The target is an ArsR family transcriptional regulator from Pseudobdellovibrionaceae.

Target sequence: MLAELVGSKTTEKCLIYLAGQGEAYPLEISKTFGISNTQVIRTLNKLEQADILVGQEVGRLRMYSLNSRWILAKELKAMLDKVLMMMPLEEQEKYFMKRKRPRKKNKVI

Starting binder, a minibinder: SVSEEEKRELIELALEMMKQIPGFNESMAAYFVRALGEERGMSEEDIQEALRQFREAVEKLRQ

Computed backbone of the complex, before any changes:
Amino acid sequence: MLAELVGSKTTEKCLIYLAGQGEAYPLEISKTFGISNTQVIRTLNKLEQADILVGQEVGRLRMYSLNSRWILAKELKAMLDKVLMMMPLEEQEKYFMKRKRPRKKNKVI
Amino acid sequence: SVSEEEKRELIELALEMMKQIPGFNESMAAYFVRALGEERGMSEEDIQEALRQFREAVEKLRQ
């Protein structure tokens, strides 16, 4: 019972974050929401195994994104985008602002 | 009517989301019904009725 509630909140945050940011490493989600990295990784792996997400190895890390080829991907994206739009603007900055990996030369402020 | 078909489609999609997405519970599926209903331009009255029907469908599955 409690594990299901925690899992559902983690799933919601992972999905919304990925819809807003496009892609993410588990640690980004963990730091943003204060969820253990282990729990985030477990959730992302389950979603990937269900074909909801795709994972890509980048060096020693795994980057996740929504799988646009999943059968209900468009419906899921539409829902997540709407949830993002319904949030207070302050909250939207966690999900919508494009958090890129630090740029080395051509994108440093 | 078109409105009843729209409600049925939302409910079926929400139930399918609960079935296919690990950790996608009734609360998230209700967000799905509301969010997609608004995106499709449904009235608040129709969205509330769709939510009511969705909750009834979930309750029947638990029996």

All structures and effects described here come from computer predictions assessed at the binding interface, not from measurements.

Is the Q20K+P22F+E39Q variant worth pursuing for binding? No, it is predicted to bind far worse. In the parent, the best design so far, Q20 on the binder's first helix hydrogen-bonds to and lies against target W70. P22, in the loop that follows, rests on target K46 and A50, while E39 on the second helix only grazes target K82. The variant cannot be placed reliably on the target. Losing the glutamine's bond or the proline's rigidity could be responsible, but the swaps are not separated.

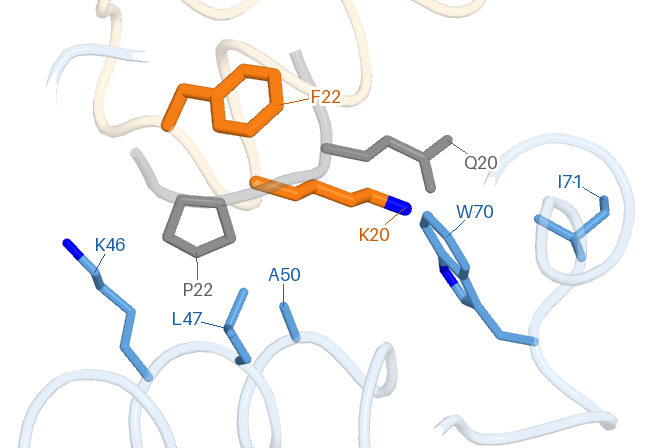
P22F and Q20K near target K46, A50 and W70, with old side chains gray, new ones orange and target residues blue. These views use one predicted model apiece and draw its polar contacts as dashes; a bond that most other predictions lack is treated as absent in the text.

Is predicted binding diminished in the G23M variant? Yes, it is diminished. The binder's loop residue G23 brushes target S8 and T11, and with methionine there the binding arrangement becomes uncertain. Glycine fits tight spaces and allows unusual backbone angles, either of which this loop may need.

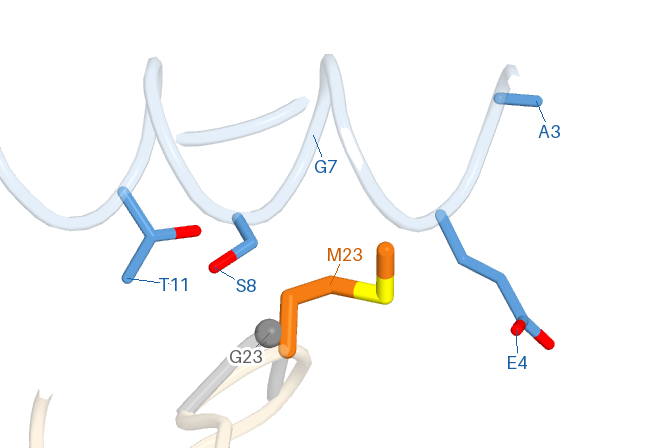
G23M beside target G7, S8 and T11.

Does L13F+M17P+R34G weaken or strengthen the modelled association? It weakens it greatly. On the binder's first helix, M17 nestles against target W70, L72, E75 and L76, and L13 lightly touches L72 and E75. R34, on the second helix, has no lasting contact. No dependable complex emerges for the variant. Proline disrupts helices and glycine loosens them, so the binder's fold may suffer along with its contacts.

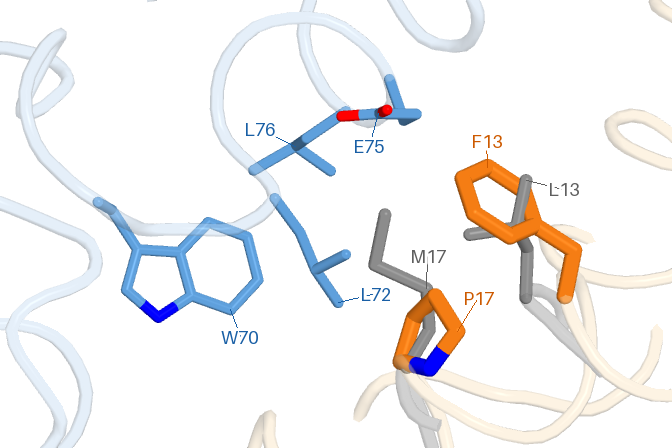
M17P and L13F near target W70, L72, E75 and L76.

Does E4Q+S27R help or harm predicted binding? It helps, and this variant becomes the parent. Neither position 4 on the binder's first helix nor position 27 on its second holds a steady contact, before or after. The visible gain is elsewhere: the backbone of binder G23 now hydrogen-bonds to target S8. Both swaps make the binder less negative, but the contacts do not show which one matters or why.

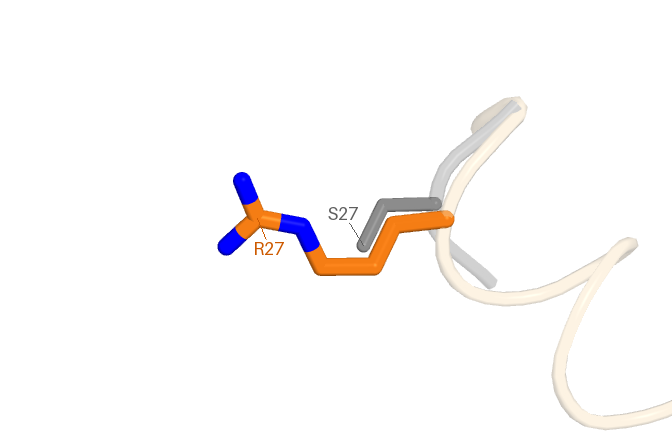
S27R, with no target residue near enough to be drawn.

Is the binder expected to bind better with I21T+F32V+A35D? No, far worse. The binder's loop residue I21 sits against a hydrophobic patch made of target I52, W70 and L76. On the second helix, F32 lies on target E75 and M79, and A35 on M79 and K82. The variant finds no convincing position. Putting a hydroxyl and a charge against largely greasy surfaces is a plausible cause, though no single swap can be blamed.

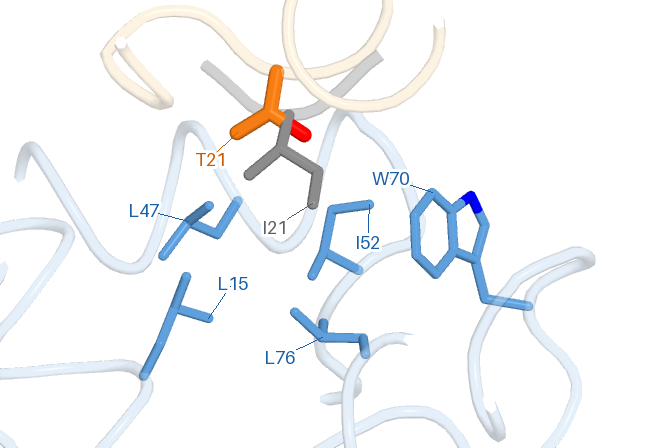
I21T, laid onto the parent's pose, among target I52, W70 and L76.

What is the computed verdict on F24I+N25A+F32D? It is strongly detrimental. In the parent, binder F24 in the loop and F32 both contact target M79, and binder N25 hydrogen-bonds to target S8. The variant's placement is unresolved. Alanine cannot make that side-chain bond, and aspartate would bring a negative charge close to target E75, so there are several possible causes.

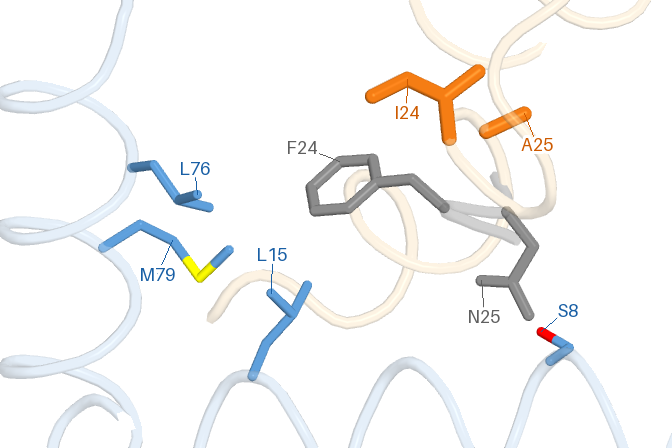
F24I and N25A, laid onto the parent's pose, near target S8, L15, L76 and M79.

Is the F24M variant worth pursuing for binding? No, it is predicted to bind far worse. This lone swap replaces the loop's aromatic ring, which leans on target M79, with a flexible chain, and the complex is no longer well defined. Methionine is hydrophobic too, which suggests that the site needs the ring's shape and stiffness as well as its greasiness.

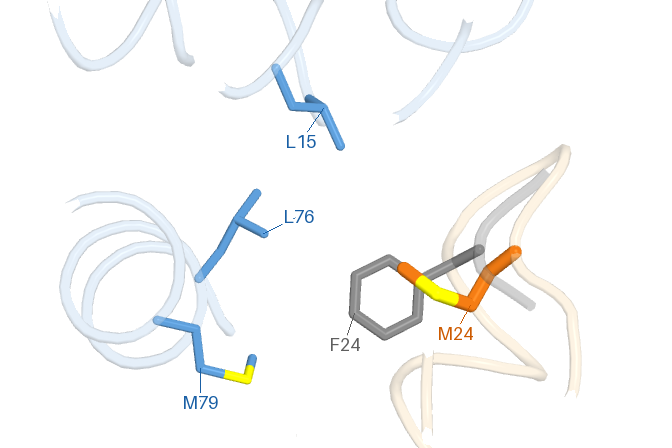
F24M beside target L15, L76 and M79.

Is modelled binding diminished in the Q20R+M28V+Y31W variant? Yes, severely. Binder Q20 is the hydrogen-bond partner of target W70. On the binder's second helix, M28 lies against target E12 and Y31 just reaches target M79. The variant yields no trustworthy arrangement. Arginine changes the bonding group, valine shortens the reach and tryptophan adds bulk, and any of these could contribute.

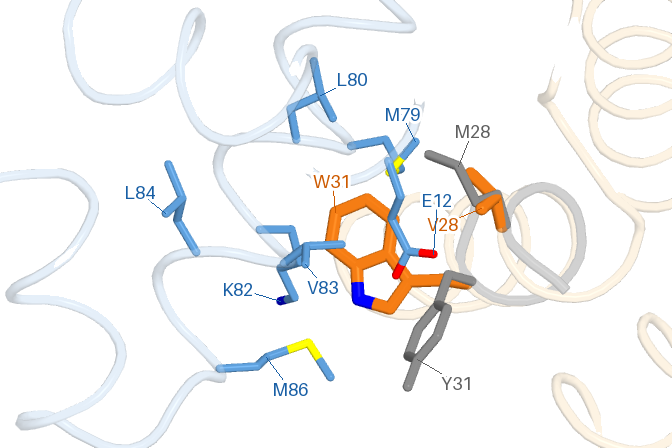
Y31W and M28V, laid onto the parent's pose, near target E12, M79, V83 and M86.

Does E16W+I21E+E38L weaken or strengthen the predicted association? It weakens it sharply. In the parent, binder E16 rests on target L72, I21 covers the hydrophobic patch, and E38 on the second helix forms a salt bridge with target K82. Where the variant would sit is unclear. Leucine cannot keep the salt bridge, and burying glutamate at position 21 is probably costly, but their effects are mixed together.

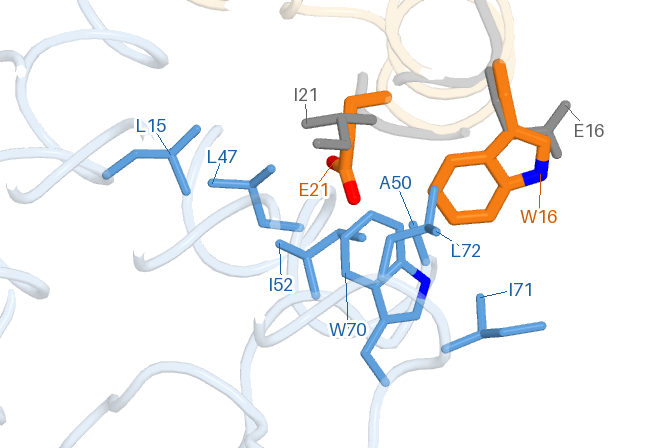
I21E and E16W, laid onto the parent's pose, near target I52, W70 and L72.

In the predictions, does I21Q help or harm binding? It harms it greatly. Changing only the binder residue that meets target I52, W70 and L76 is enough to leave the complex in doubt. A polar amide probably gives up its bonds to water for little return on this patch. That reading also fits the poor variants carrying threonine or glutamate here.

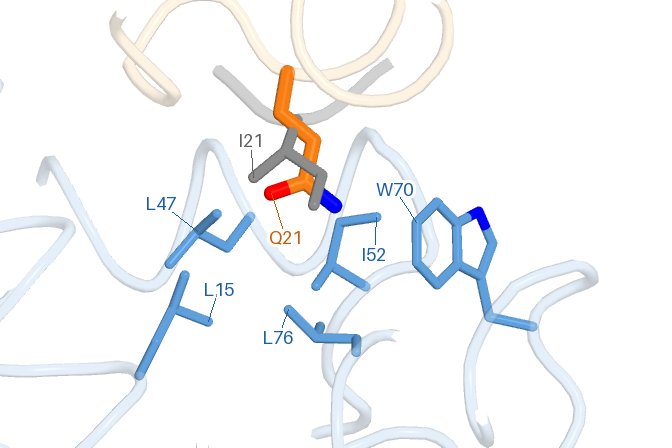
I21Q, laid onto the parent's pose, facing target I52, W70 and L76.

Is the binder predicted to bind better with Q20I+P22T? No, much worse. Binder Q20 bonds to target W70 and P22 sits on target K46 and A50, on either side of the sensitive I21. With both changed, no clear binding position remains. Isoleucine has no side-chain hydrogen-bonding group, and threonine may let the loop flex.

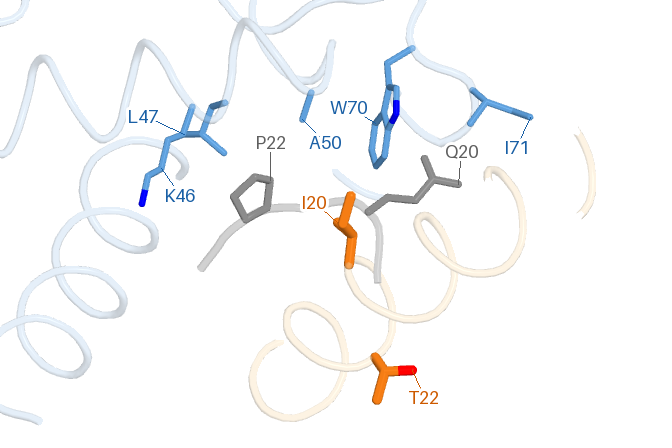
Q20I and P22T, laid onto the parent's pose, near target K46, A50 and W70.

What is the predicted verdict on Q20D? It is detrimental. The binder still has a defined position, but D20 only skims target A50, I52 and W70, where glutamine had both a hydrogen bond and close contact with W70. Glutamine's length and neutral amide seem to suit this spot, in keeping with the losses in variants carrying lysine, arginine or isoleucine.

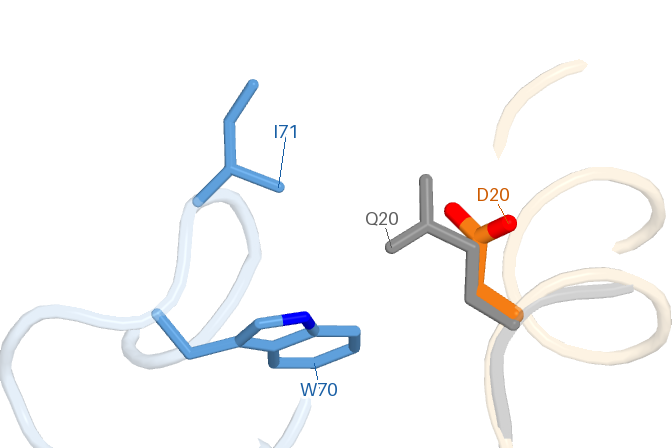
Q20D next to target W70 and I71.

Is the E16D+Q20D+E38M variant worth pursuing for binding? No, its computed binding is far worse. It shortens the binder side chains that meet target L72 and W70, removes the charge that pairs with target K82, and cannot be positioned with any certainty. Since Q20D alone costs less, one or both of the other swaps probably add to the damage.

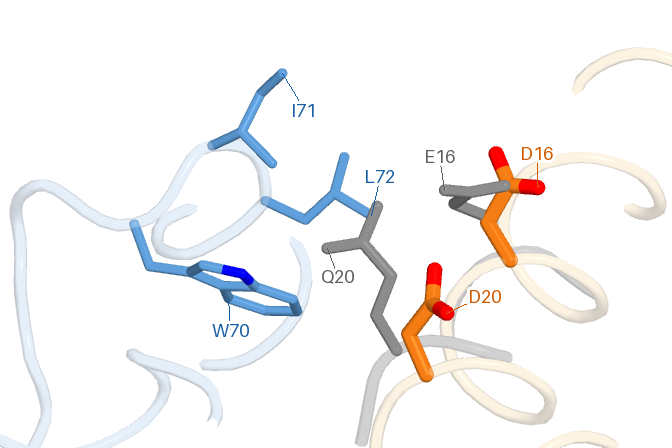
Q20D and E16D, laid onto the parent's pose, near target W70, I71 and L72.

Is expected binding diminished in the F24V+M28Y+L36I variant? Yes, by a wide margin. In the parent, binder F24 contacts target M79, M28 contacts target E12, and L36 on the second helix grazes target A78. The variant settles into no reliable complex. Losing the ring at position 24 is a reasonable suspect, given F24M, although the other swaps may also count.

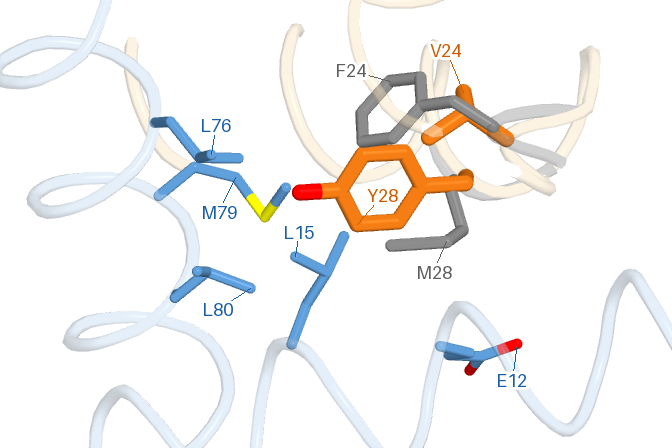
M28Y and F24V, laid onto the parent's pose, near target E12, L15 and M79.

Does E16W+F32K weaken or strengthen the computed association? It weakens it. The binder also docks differently. Position 16 leaves target L72, and its tryptophan lies along target M97 and R99 through P102. Position 32 leaves target E75 and M79, and its lysine hydrogen-bonds to the backbone of target M87. These contacts belong to another arrangement, so they are not additions to the parent's interface.

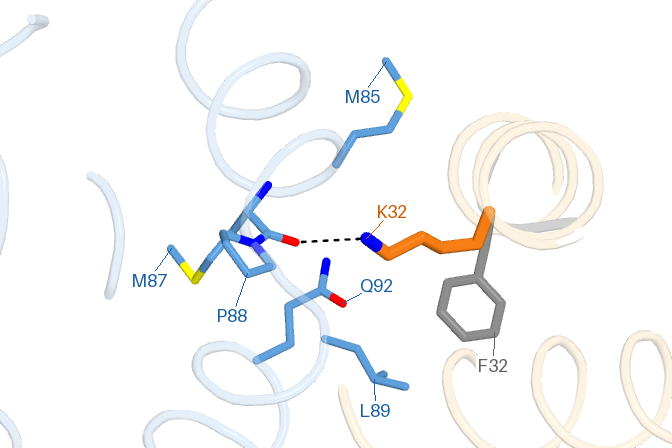
F32K, with the old binder laid onto the new pose, near target M85, M87 and P88.

Does G23P+F24M+L13M help or harm modelled binding? It harms it badly. In the parent, the backbone of binder G23 bonds to target S8, F24 leans on target M79, and L13 is at the fringe of target L72 and E75. The variant's position is indeterminate. Proline restricts the backbone and lacks an amide hydrogen, but F24M causes a large loss by itself, so little can be concluded about its companions.

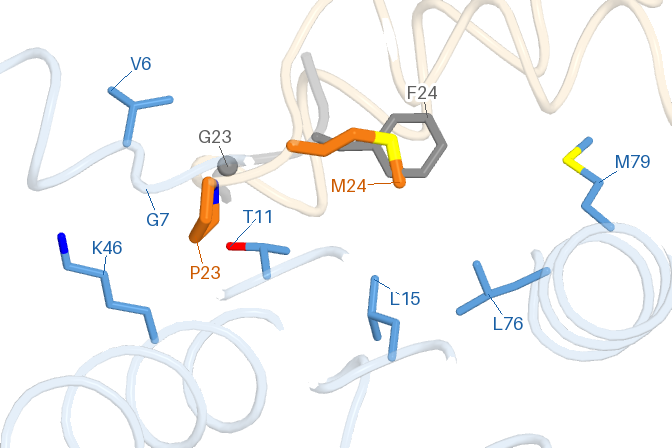
G23P and F24M near target G7, T11, L15 and M79.

Is the binder predicted to bind better with F32A? Yes, far better, and this variant is the new parent. Phenylalanine at this second-helix position touches target E75 and M79, whereas alanine keeps only M79. Binder M28 gains contact with M79, and binder M17 loses its contact with target W70. A small side chain may let the helix settle closer to the target. The earlier valine, aspartate and lysine are all larger than alanine, but each came with other swaps and was never tested alone.

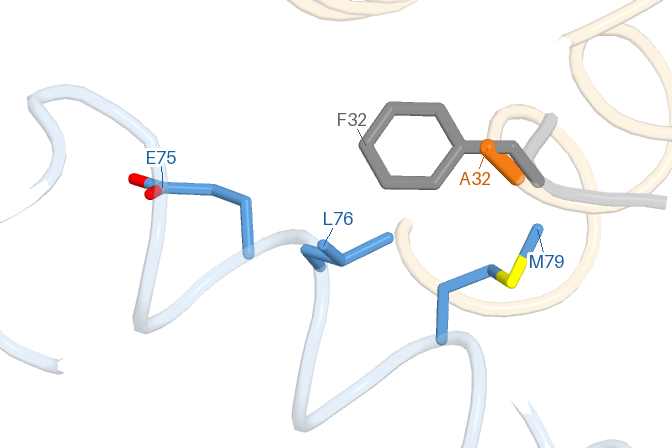
F32A beside target E75, L76 and M79.

What is the computed verdict on E5A+L13M+Y31M? It is beneficial, and the swaps are kept. In this parent, binder L13 rests on target L72, and M13 extends that contact to E75. Binder Y31 now lies on target V83 and M86, of which M31 keeps V83. Position 5 makes no steady contact either way, and binder M28 loses its hold on M79. Flexible methionines may fit these surfaces more easily, but the mixed contact changes single out no swap.

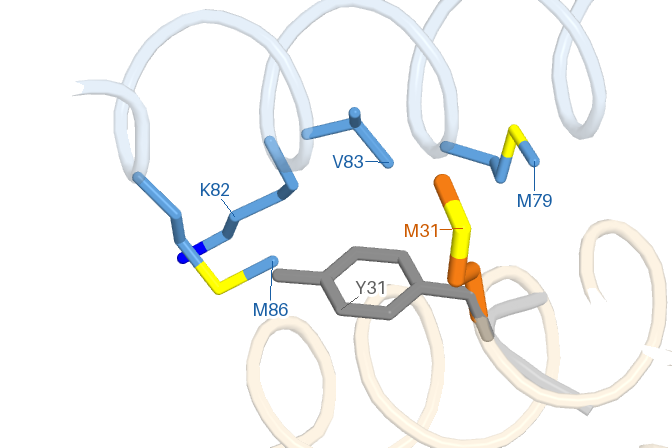
Y31M near target M79, K82, V83 and M86.

This variant is the best overall. It carries E4Q+E5A+L13M+S27R+Y31M+F32A and is predicted to bind far better than the starting design, with a confidently modelled interface.

Final sequence: SVSQAEKRELIEMALEMMKQIPGFNERMAAMAVRALGEERGMSEEDIQEALRQFREAVEKLRQ

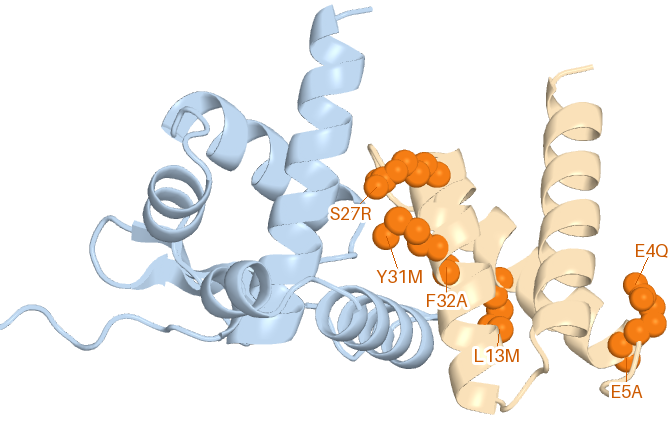
The whole final complex, with the target pale blue, the binder pale orange and side chains that differ from the start as orange spheres.

The predictions favor a binder whose loop stays intact. Hydrophobic I21 covers target I52, W70 and L76, and aromatic F24 meets target L15 and M79. Around them, Q20 hydrogen-bonds to target W70, P22 rests on target K46 and A50, and both N25 and the G23 backbone bond to target S8. Single swaps support keeping Q20, I21, G23 and F24, while the evidence for P22 and N25 comes only from combinations.

On the first helix, the favored design lays long side chains, M13, E16 and M17, over target L72, E75 and L76. On the second, it presents small A32 and A35 to target M79, with L36 on target E75 and M79 and M31 on target V83. Binder M28 touches target E12, with which R27 forms a salt bridge in the final complex. The predictions argue against polar residues at binder position 21, added bulk at 23, loss of the ring at 24, a short acid at 20 and a large ring at 32.